The site to be covered is a long, mostly nonpolar stretch of helical surface, rich in leucine, valine and alanine but interrupted by a tyrosine and several charged side chains. A binder has to bury the hydrocarbon while leaving each charge with water or a partner. The target is a DUF3618 domain-containing protein from Streptomycetaceae, and the sequence used may be one domain of it.

Target sequence: MVDAVGEAERQVRENALPKARDSARERVPEKEEAALLGALAGLVESIGELAGAVGGRVTNRGTARTYTGAGRRLRSEAGNLRGDEDETAARSR

The starting design, a 67-residue minibinder: SEEEEEEEEKEKLLEEILELLEGAIERLREIGRMIKEGFSKEEVIEAIKELAKDAKKIAELADKAFS

A model of the two together, with the target as the first chain:
Amino acid sequence: MVDAVGEAERQVRENALPKARDSARERVPEKEEAALLGALAGLVESIGELAGAVGGRVTNRGTARTYTGAGRRLRSEAGNLRGDEDETAARSR
Amino acid sequence: SEEEEEEEEKEKLLEEILELLEGAIERLREIGRMIKEGFSKEEVIEAIKELAKDAKKIAELADKAFS
Repeated sequence: MVDAVGEAERQVRENALPKARDSARERVPEKEEAALLGALAGLVESIGELAGAVGGRVTNRGTARTYTGAGRRLRSEAGNLRGDEDETAARSR
Repeated sequence: SEEEEEEEEKEKLLEEILELLEGAIERLREIGRMIKEGFSKEEVIEAIKELAKDAKKIAELADKAFS
């Protein structure tokens, strides 16, 4: 559980663009935008899985539904980000 | 009693996790907006780093609550 979130955090930090190379004032280029959206979606998916895992360990059913509901909301947002990623990638080709 | 104290500590950890999850949802929405509105690379990177920190804290609290 912790390892999956740690890996997602590392991937965001190390593999996500943009690099702070040219100028801090530059906006995110379209090709780097897609990479950022994908990395963010992966991080959000991992957080959603964690919320579901917490809900699976909680005894009170009402409380458990709160956590699994948060997990579903996060997965829905990740799906939206994946769609934005695909649209951005198509534009930058 | 010890059992009551352990349950209270677990409930407190779970409440912190829930607060962090709700905050993560809000931060996610803000980051997505920043990217689409053309915020600077540095601003977007810092926001994503903060979300990743929240994610790591959630994982640590969950380990504590269920260890």

The binder meets the target with two helices. Helix 1 runs past target Y67, R73, L74 and E77, while helix 2 lies along target L43, I47, L50 and V54. All structures and binding effects here are computed estimates, and only experiments could confirm them. Each trial makes one or two mutations in the incumbent, the best design so far, and is compared with it.

Trial 1 makes K41->M in helix 2, and predicted affinity is about unchanged. The lysine rests against target V28 and P29, forms a salt bridge with target E32 and shares a backbone hydrogen bond with target E26. Methionine keeps only packing against V28 and E32. The polar contacts seem to add little, or the new packing makes up for them. K41 stays.

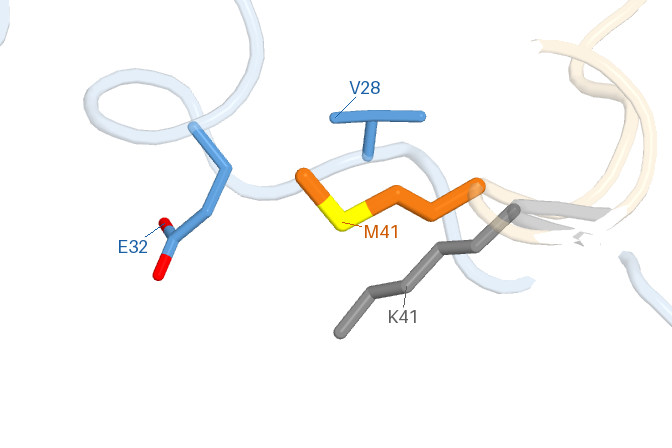
K41->M beside target V28 and E32, with the old binder laid onto the new pose; in the close-ups the old side chain is gray, the new one orange and target residues blue. Each close-up shows one of several predicted models, with close polar atoms joined by dashes; a bond that most other predictions lack is treated as absent in the text.

Trial 2, D63->E, scores level with the incumbent. Near the end of helix 2, the aspartate lies against target V2, which the longer glutamate only grazes. The charge is the same and no new partner is reached, which may be why little changes. D63 is retained.

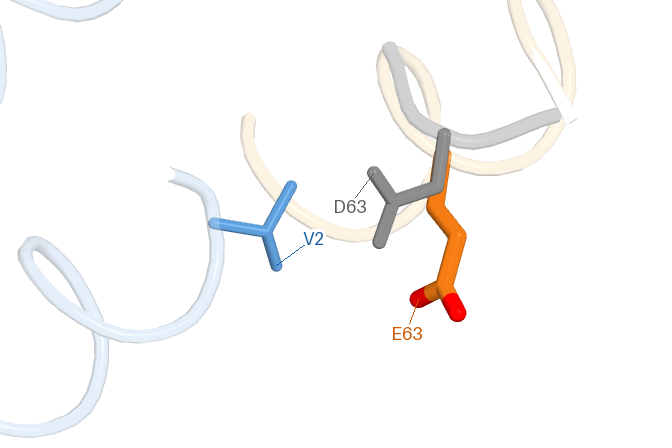
D63->E next to target V2.

With F66->Y, trial 3 is predicted to bind about as well as the incumbent. At the tip of helix 2, phenylalanine contacts target V54 and R57. Tyrosine keeps the packing and backbone hydrogen bond with R57 but loses V54. Elsewhere, binder I48 and K56 gain contacts with target L36 and E9, while binder I31 leaves target L40. Either aromatic ring appears acceptable, and F66 stays.

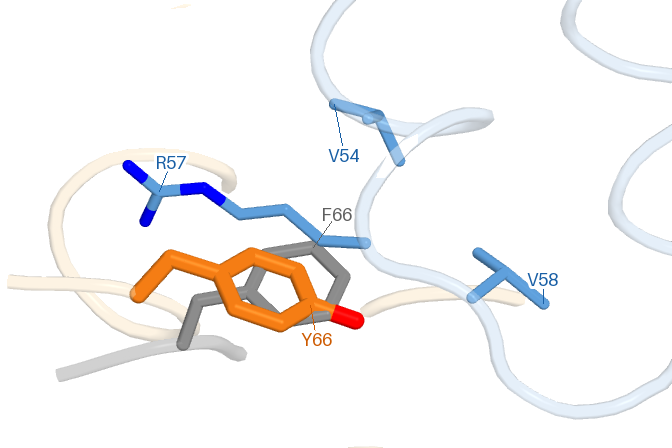
F66->Y with target V54, R57 and V58.

Trial 4 combines L21->S and K41->Q, and predicted affinity decreases. Binder L21 in helix 1 sits against target A51 and Y67, but the variant cannot be placed reliably, so its contacts are unknown. A small polar serine would cover that patch poorly, and position 41 has already tolerated losing its charge. This makes L21->S the likelier cause, though it is not tested alone. Both mutations are dropped.

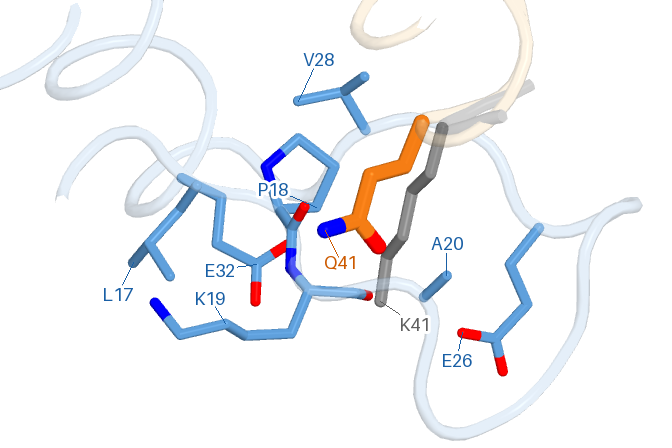
K41->Q, with the variant laid onto the earlier design's pose, among target L17, P18, K19, A20, E26, V28 and E32.

Trial 5 makes A55->G in helix 2, and the design is predicted to bind better. The alanine methyl presses on target I47, whereas glycine only brushes target V5, I47 and L50. Binder L21 and I25 now reach target A70, and binder K41 hydrogen bonds to the backbone of target A20. Glycine usually costs helix stability, but here removing the methyl may let the surfaces settle together. G55 is carried forward.

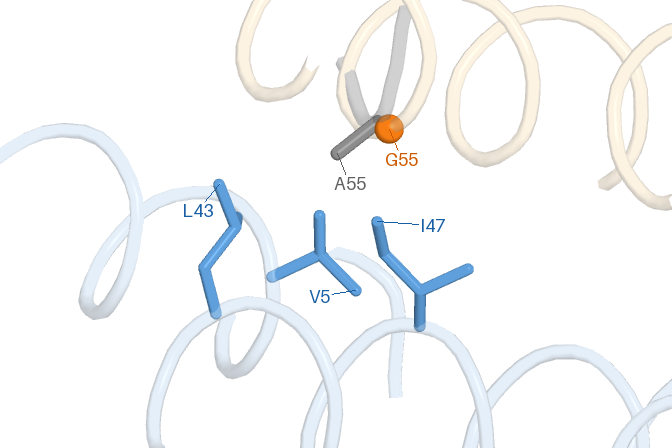
A55->G near target V5, L43 and I47.

Trial 6, K56->D, is expected to be a weaker binder. This helix 2 lysine has only a glancing contact with target V5, and the aspartate variant has no dependable pose, so the contacts do not explain the loss. Charge reversal or aspartate's low helix propensity could contribute. K56 remains.

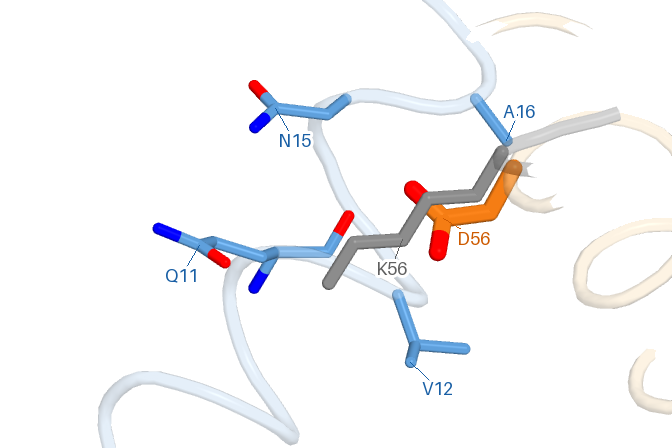
K56->D with target Q11, V12, N15 and A16.

In trial 7, F66->E scores below the incumbent. The ring lies on target V54 and R57, and with glutamate the binding geometry becomes uncertain. An acid could in principle pair with the arginine, but the tolerance of tyrosine and not glutamate suggests that a broad aromatic face matters more. F66 is kept.

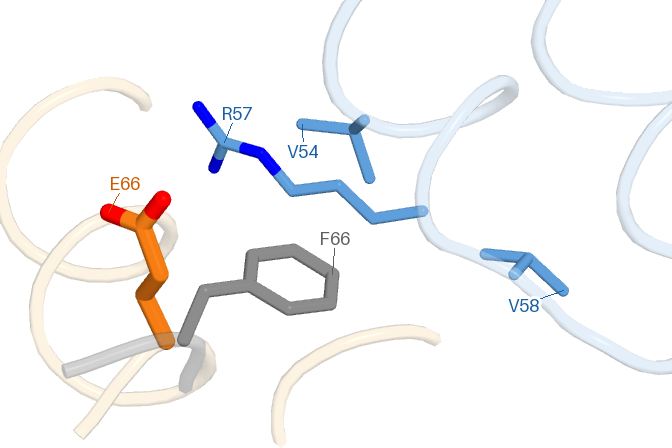
F66->E beside target V54, R57 and V58.

Trial 8 makes I48->M in helix 2, and predicted affinity increases. Isoleucine only skims target V12, L36, L40 and L43, while methionine settles against target A39 and L40. Its longer, unbranched chain probably reaches a surface that isoleucine cannot. The gain comes even though binder L21 and I25 lose target A70 and binder L28 loses target L40. M48 joins the incumbent.

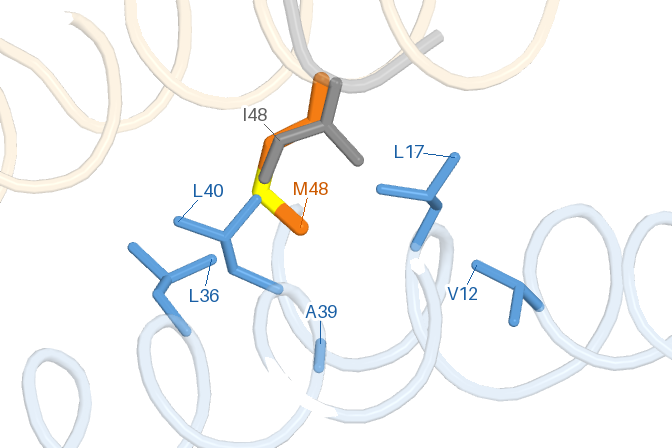
I48->M among target V12, L17, L36, A39 and L40.

Trial 9 pairs L21->V with I45->Y and is predicted to bind far worse. In the incumbent, L21 contacts target A51 and Y67, and I45 in helix 2 lightly touches target L17 and A20. The variant has no trustworthy pose. Valine may be too short, or tyrosine too bulky, and the two effects cannot be separated. Neither mutation is kept.

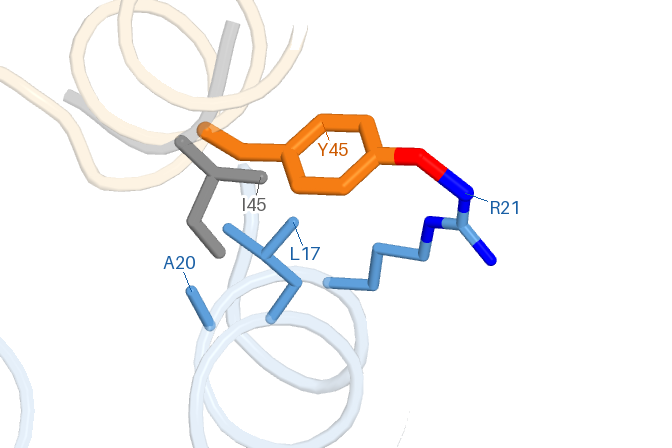
I45->Y near target L17, A20 and R21.

With M48->W in trial 10, predicted affinity decreases sharply. Tryptophan keeps methionine's contacts with target A39 and L40 and adds target V12, A16, L17 and L36. Meanwhile binder A52 loses target L43, and binder A59 gains target V5. The rigid indole may wedge into a space better suited to a flexible chain, so touching more residues need not mean fitting better. M48 stays.

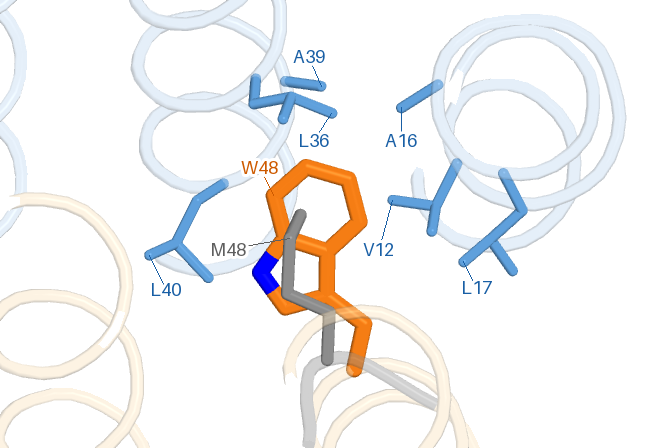
M48->W among target V12, A16, L17, L36, A39 and L40.

Trial 11 combines I25->E and A52->S, and it scores far above the incumbent. In helix 1, isoleucine lies against target R73 and L74. Glutamate keeps the L74 contact and forms a salt bridge with R73, and a close approach between binder R29 and target R73, both positive, disappears. In helix 2, serine contacts target L43 just as alanine does. Better charge pairing is the more visible explanation, but neither mutation is tested alone. Both are carried forward.

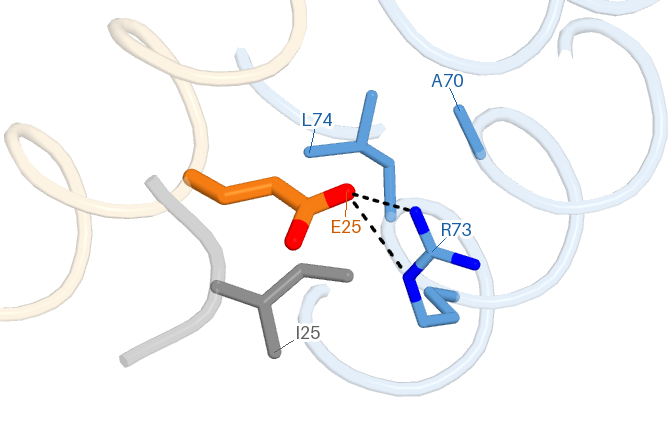
I25->E with target A70, R73 and L74.

Trial 12 makes S52->M and I58->M in helix 2, and the result is expected to be a weaker binder. M52 keeps target L43 and extends to target V12 and R13, M58 trades target L50 for I47, and binder I35 gains target L40. Crowding at position 52 or the loss of the L50 contact could be responsible. S52 and I58 remain.

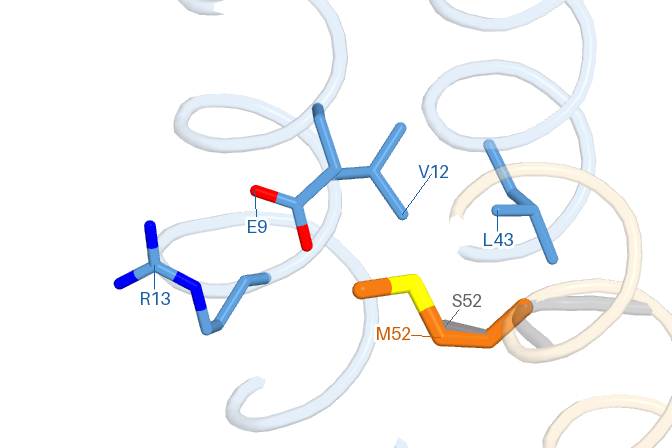
S52->M near target E9, V12, R13 and L43, with the old binder laid onto the new pose.

In trial 13, L18->K in helix 1 increases predicted affinity. Both side chains lie against target T66 and Y67, so the contacts offer no clear reason. Lysine's methylenes can plausibly do the same packing while its charged tip faces water, which would suit a partly polar patch. K18 enters the incumbent.

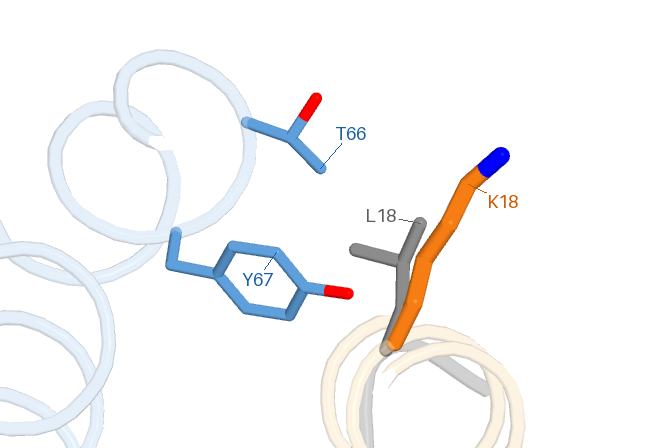
L18->K beside target T66 and Y67.

Trial 14, V44->I, leaves predicted affinity about where it is. Both residues contact target L36 from helix 2, and the extra carbon finds no new partner. Either branched side chain seems sufficient, and V44 stays.

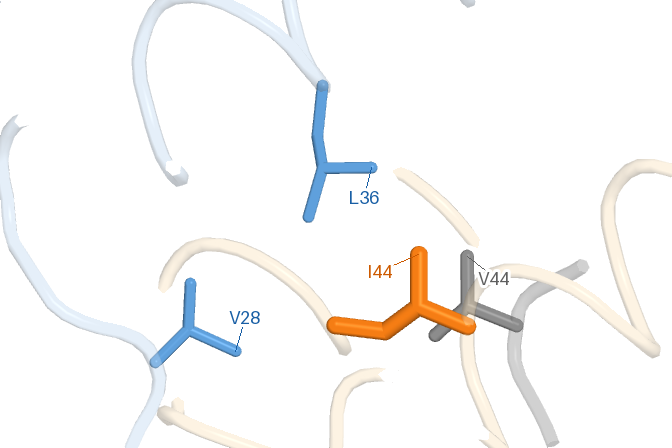
V44->I with target V28 and L36.

Trial 15 makes I45->L and scores about the same as the incumbent. Leucine turns a marginal contact with target L36 into firmer packing, and binder A59 gains target L50. These added contacts apparently bring no net benefit, so I45 is retained.

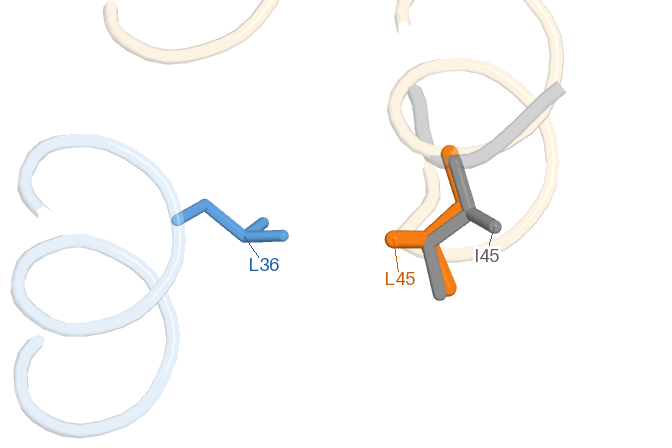
I45->L next to target L36.

With E19->K, trial 16 is predicted to bind neither better nor worse. Neither side chain at this helix 1 position holds a lasting contact with the target, which probably explains why a charge reversal is tolerated. Binder K36 gains packing against target D84 to no evident effect. E19 stays.

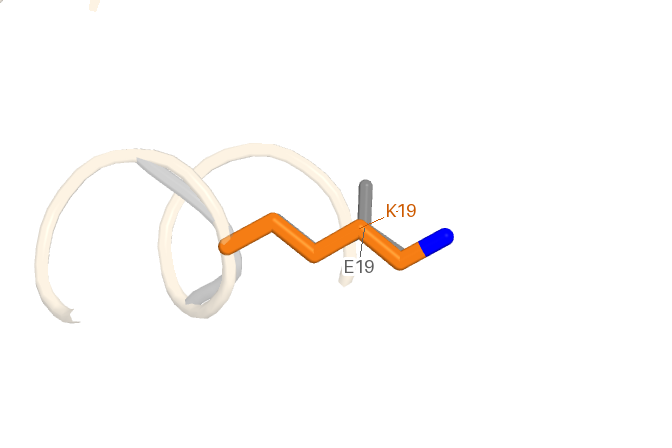
E19->K, with the old binder laid onto the new pose and no target residue close enough to draw.

Trial 17 combines E25->L and F39->A, and predicted affinity decreases greatly. Leucine contacts target R73 and L74 but cannot form glutamate's salt bridge. In the binder's loop, F39 has no persistent target contact, and alanine only grazes target V28. Binder K36 also loses its salt bridge to target D84 and binder I35 leaves target L36, although binder L21 and L28 gain target Y67 and L40. The result fits a need for an acid at position 25, but removing the loop's ring could also disturb the binder's own fold. Both mutations are dropped.

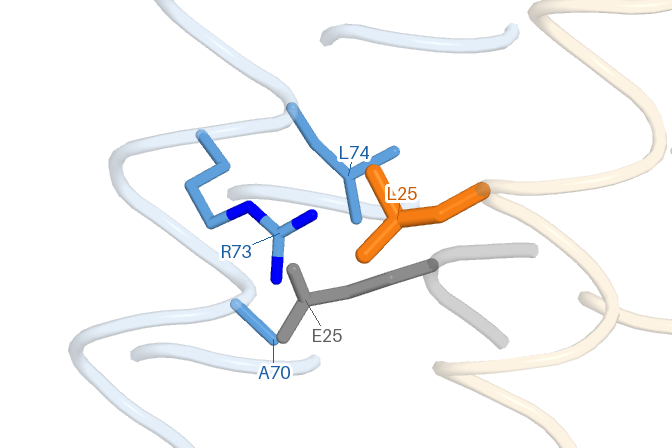
E25->L with target A70, R73 and L74.

Trial 18, L51->I, is predicted to bind worse. From the middle of helix 2, leucine spans target L43 and I47, while isoleucine reaches only L43. Binder L28 loses target E77, though binder I35 and K36 gain packing with target L40 and D84. The two isomers have the same size, so the position of the branch probably matters. L51 remains.

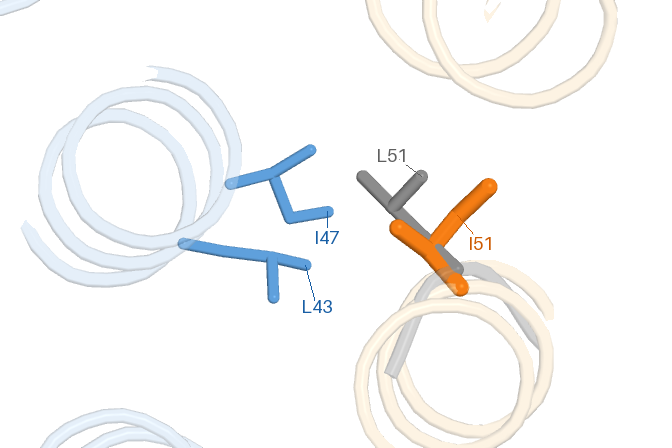
L51->I beside target L43 and I47, with the old binder laid onto the new pose.

In trial 19, L14->E scores far below the incumbent. This helix 1 leucine nestles against target V58 and Y67. Glutamate keeps the backbone hydrogen bond to Y67 but loses the packing, and binder K18 also leaves Y67. New contacts from binder L21 to Y67 and binder F66 to V58 do not make up the loss. Unlike the glutamate at position 25, this one finds no positive partner, and it likely puts a charge where nonpolar cover is needed. L14 is kept.

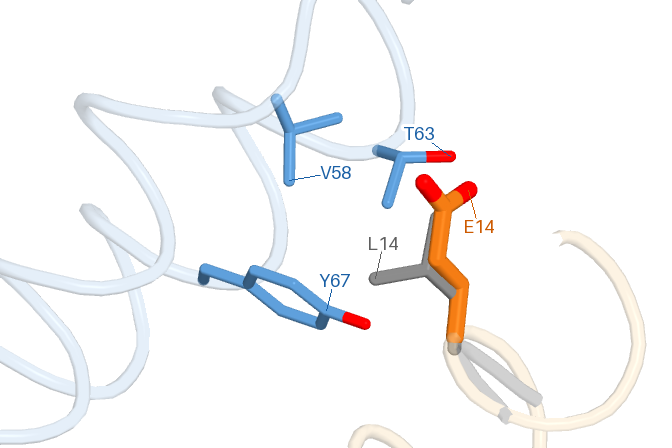
L14->E near target V58, T63 and Y67, with the old binder laid onto the new pose.

The best design overall is the one from trial 13, carrying L18->K, I25->E, I48->M, A52->S and A55->G. It is expected to be a far stronger binder than the starting design, and its interface is modelled with confidence.

Final sequence: SEEEEEEEEKEKLLEEIKELLEGAEERLREIGRMIKEGFSKEEVIEAMKELSKDGKKIAELADKAFS

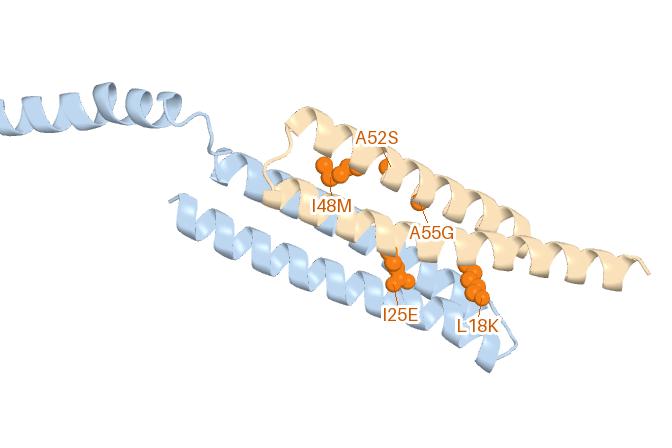
The final complex, with the target pale blue, the binder pale orange and the side chains that differ from the start as orange spheres.

The predictions favor a binder with closely fitted nonpolar side chains and with charges placed opposite the target's own. On helix 1, that means leucine at 14 over target V58 and Y67, lysine at 18 along target T66 and Y67, probably leucine at 21, and probably glutamate at 25 to pair with target R73. Binder I17, L28, I31 and I35 continue the packing and binder K36 pairs with target D84, though none of these is varied.

On helix 2, the predictions favor a flexible methionine at 48 against target A39 and L40, leucine at 51 across target L43 and I47, glycine at 55, and an aromatic ring at 66 by target R57. A small residue at 52 and isoleucine at 58 are supported only by paired mutations. Positions 44, 45 and 63 accept conservative changes, and position 19 accepts a charge reversal. The changes to avoid are acids at 14, 56 or 66, tryptophan at 48 and isoleucine at 51.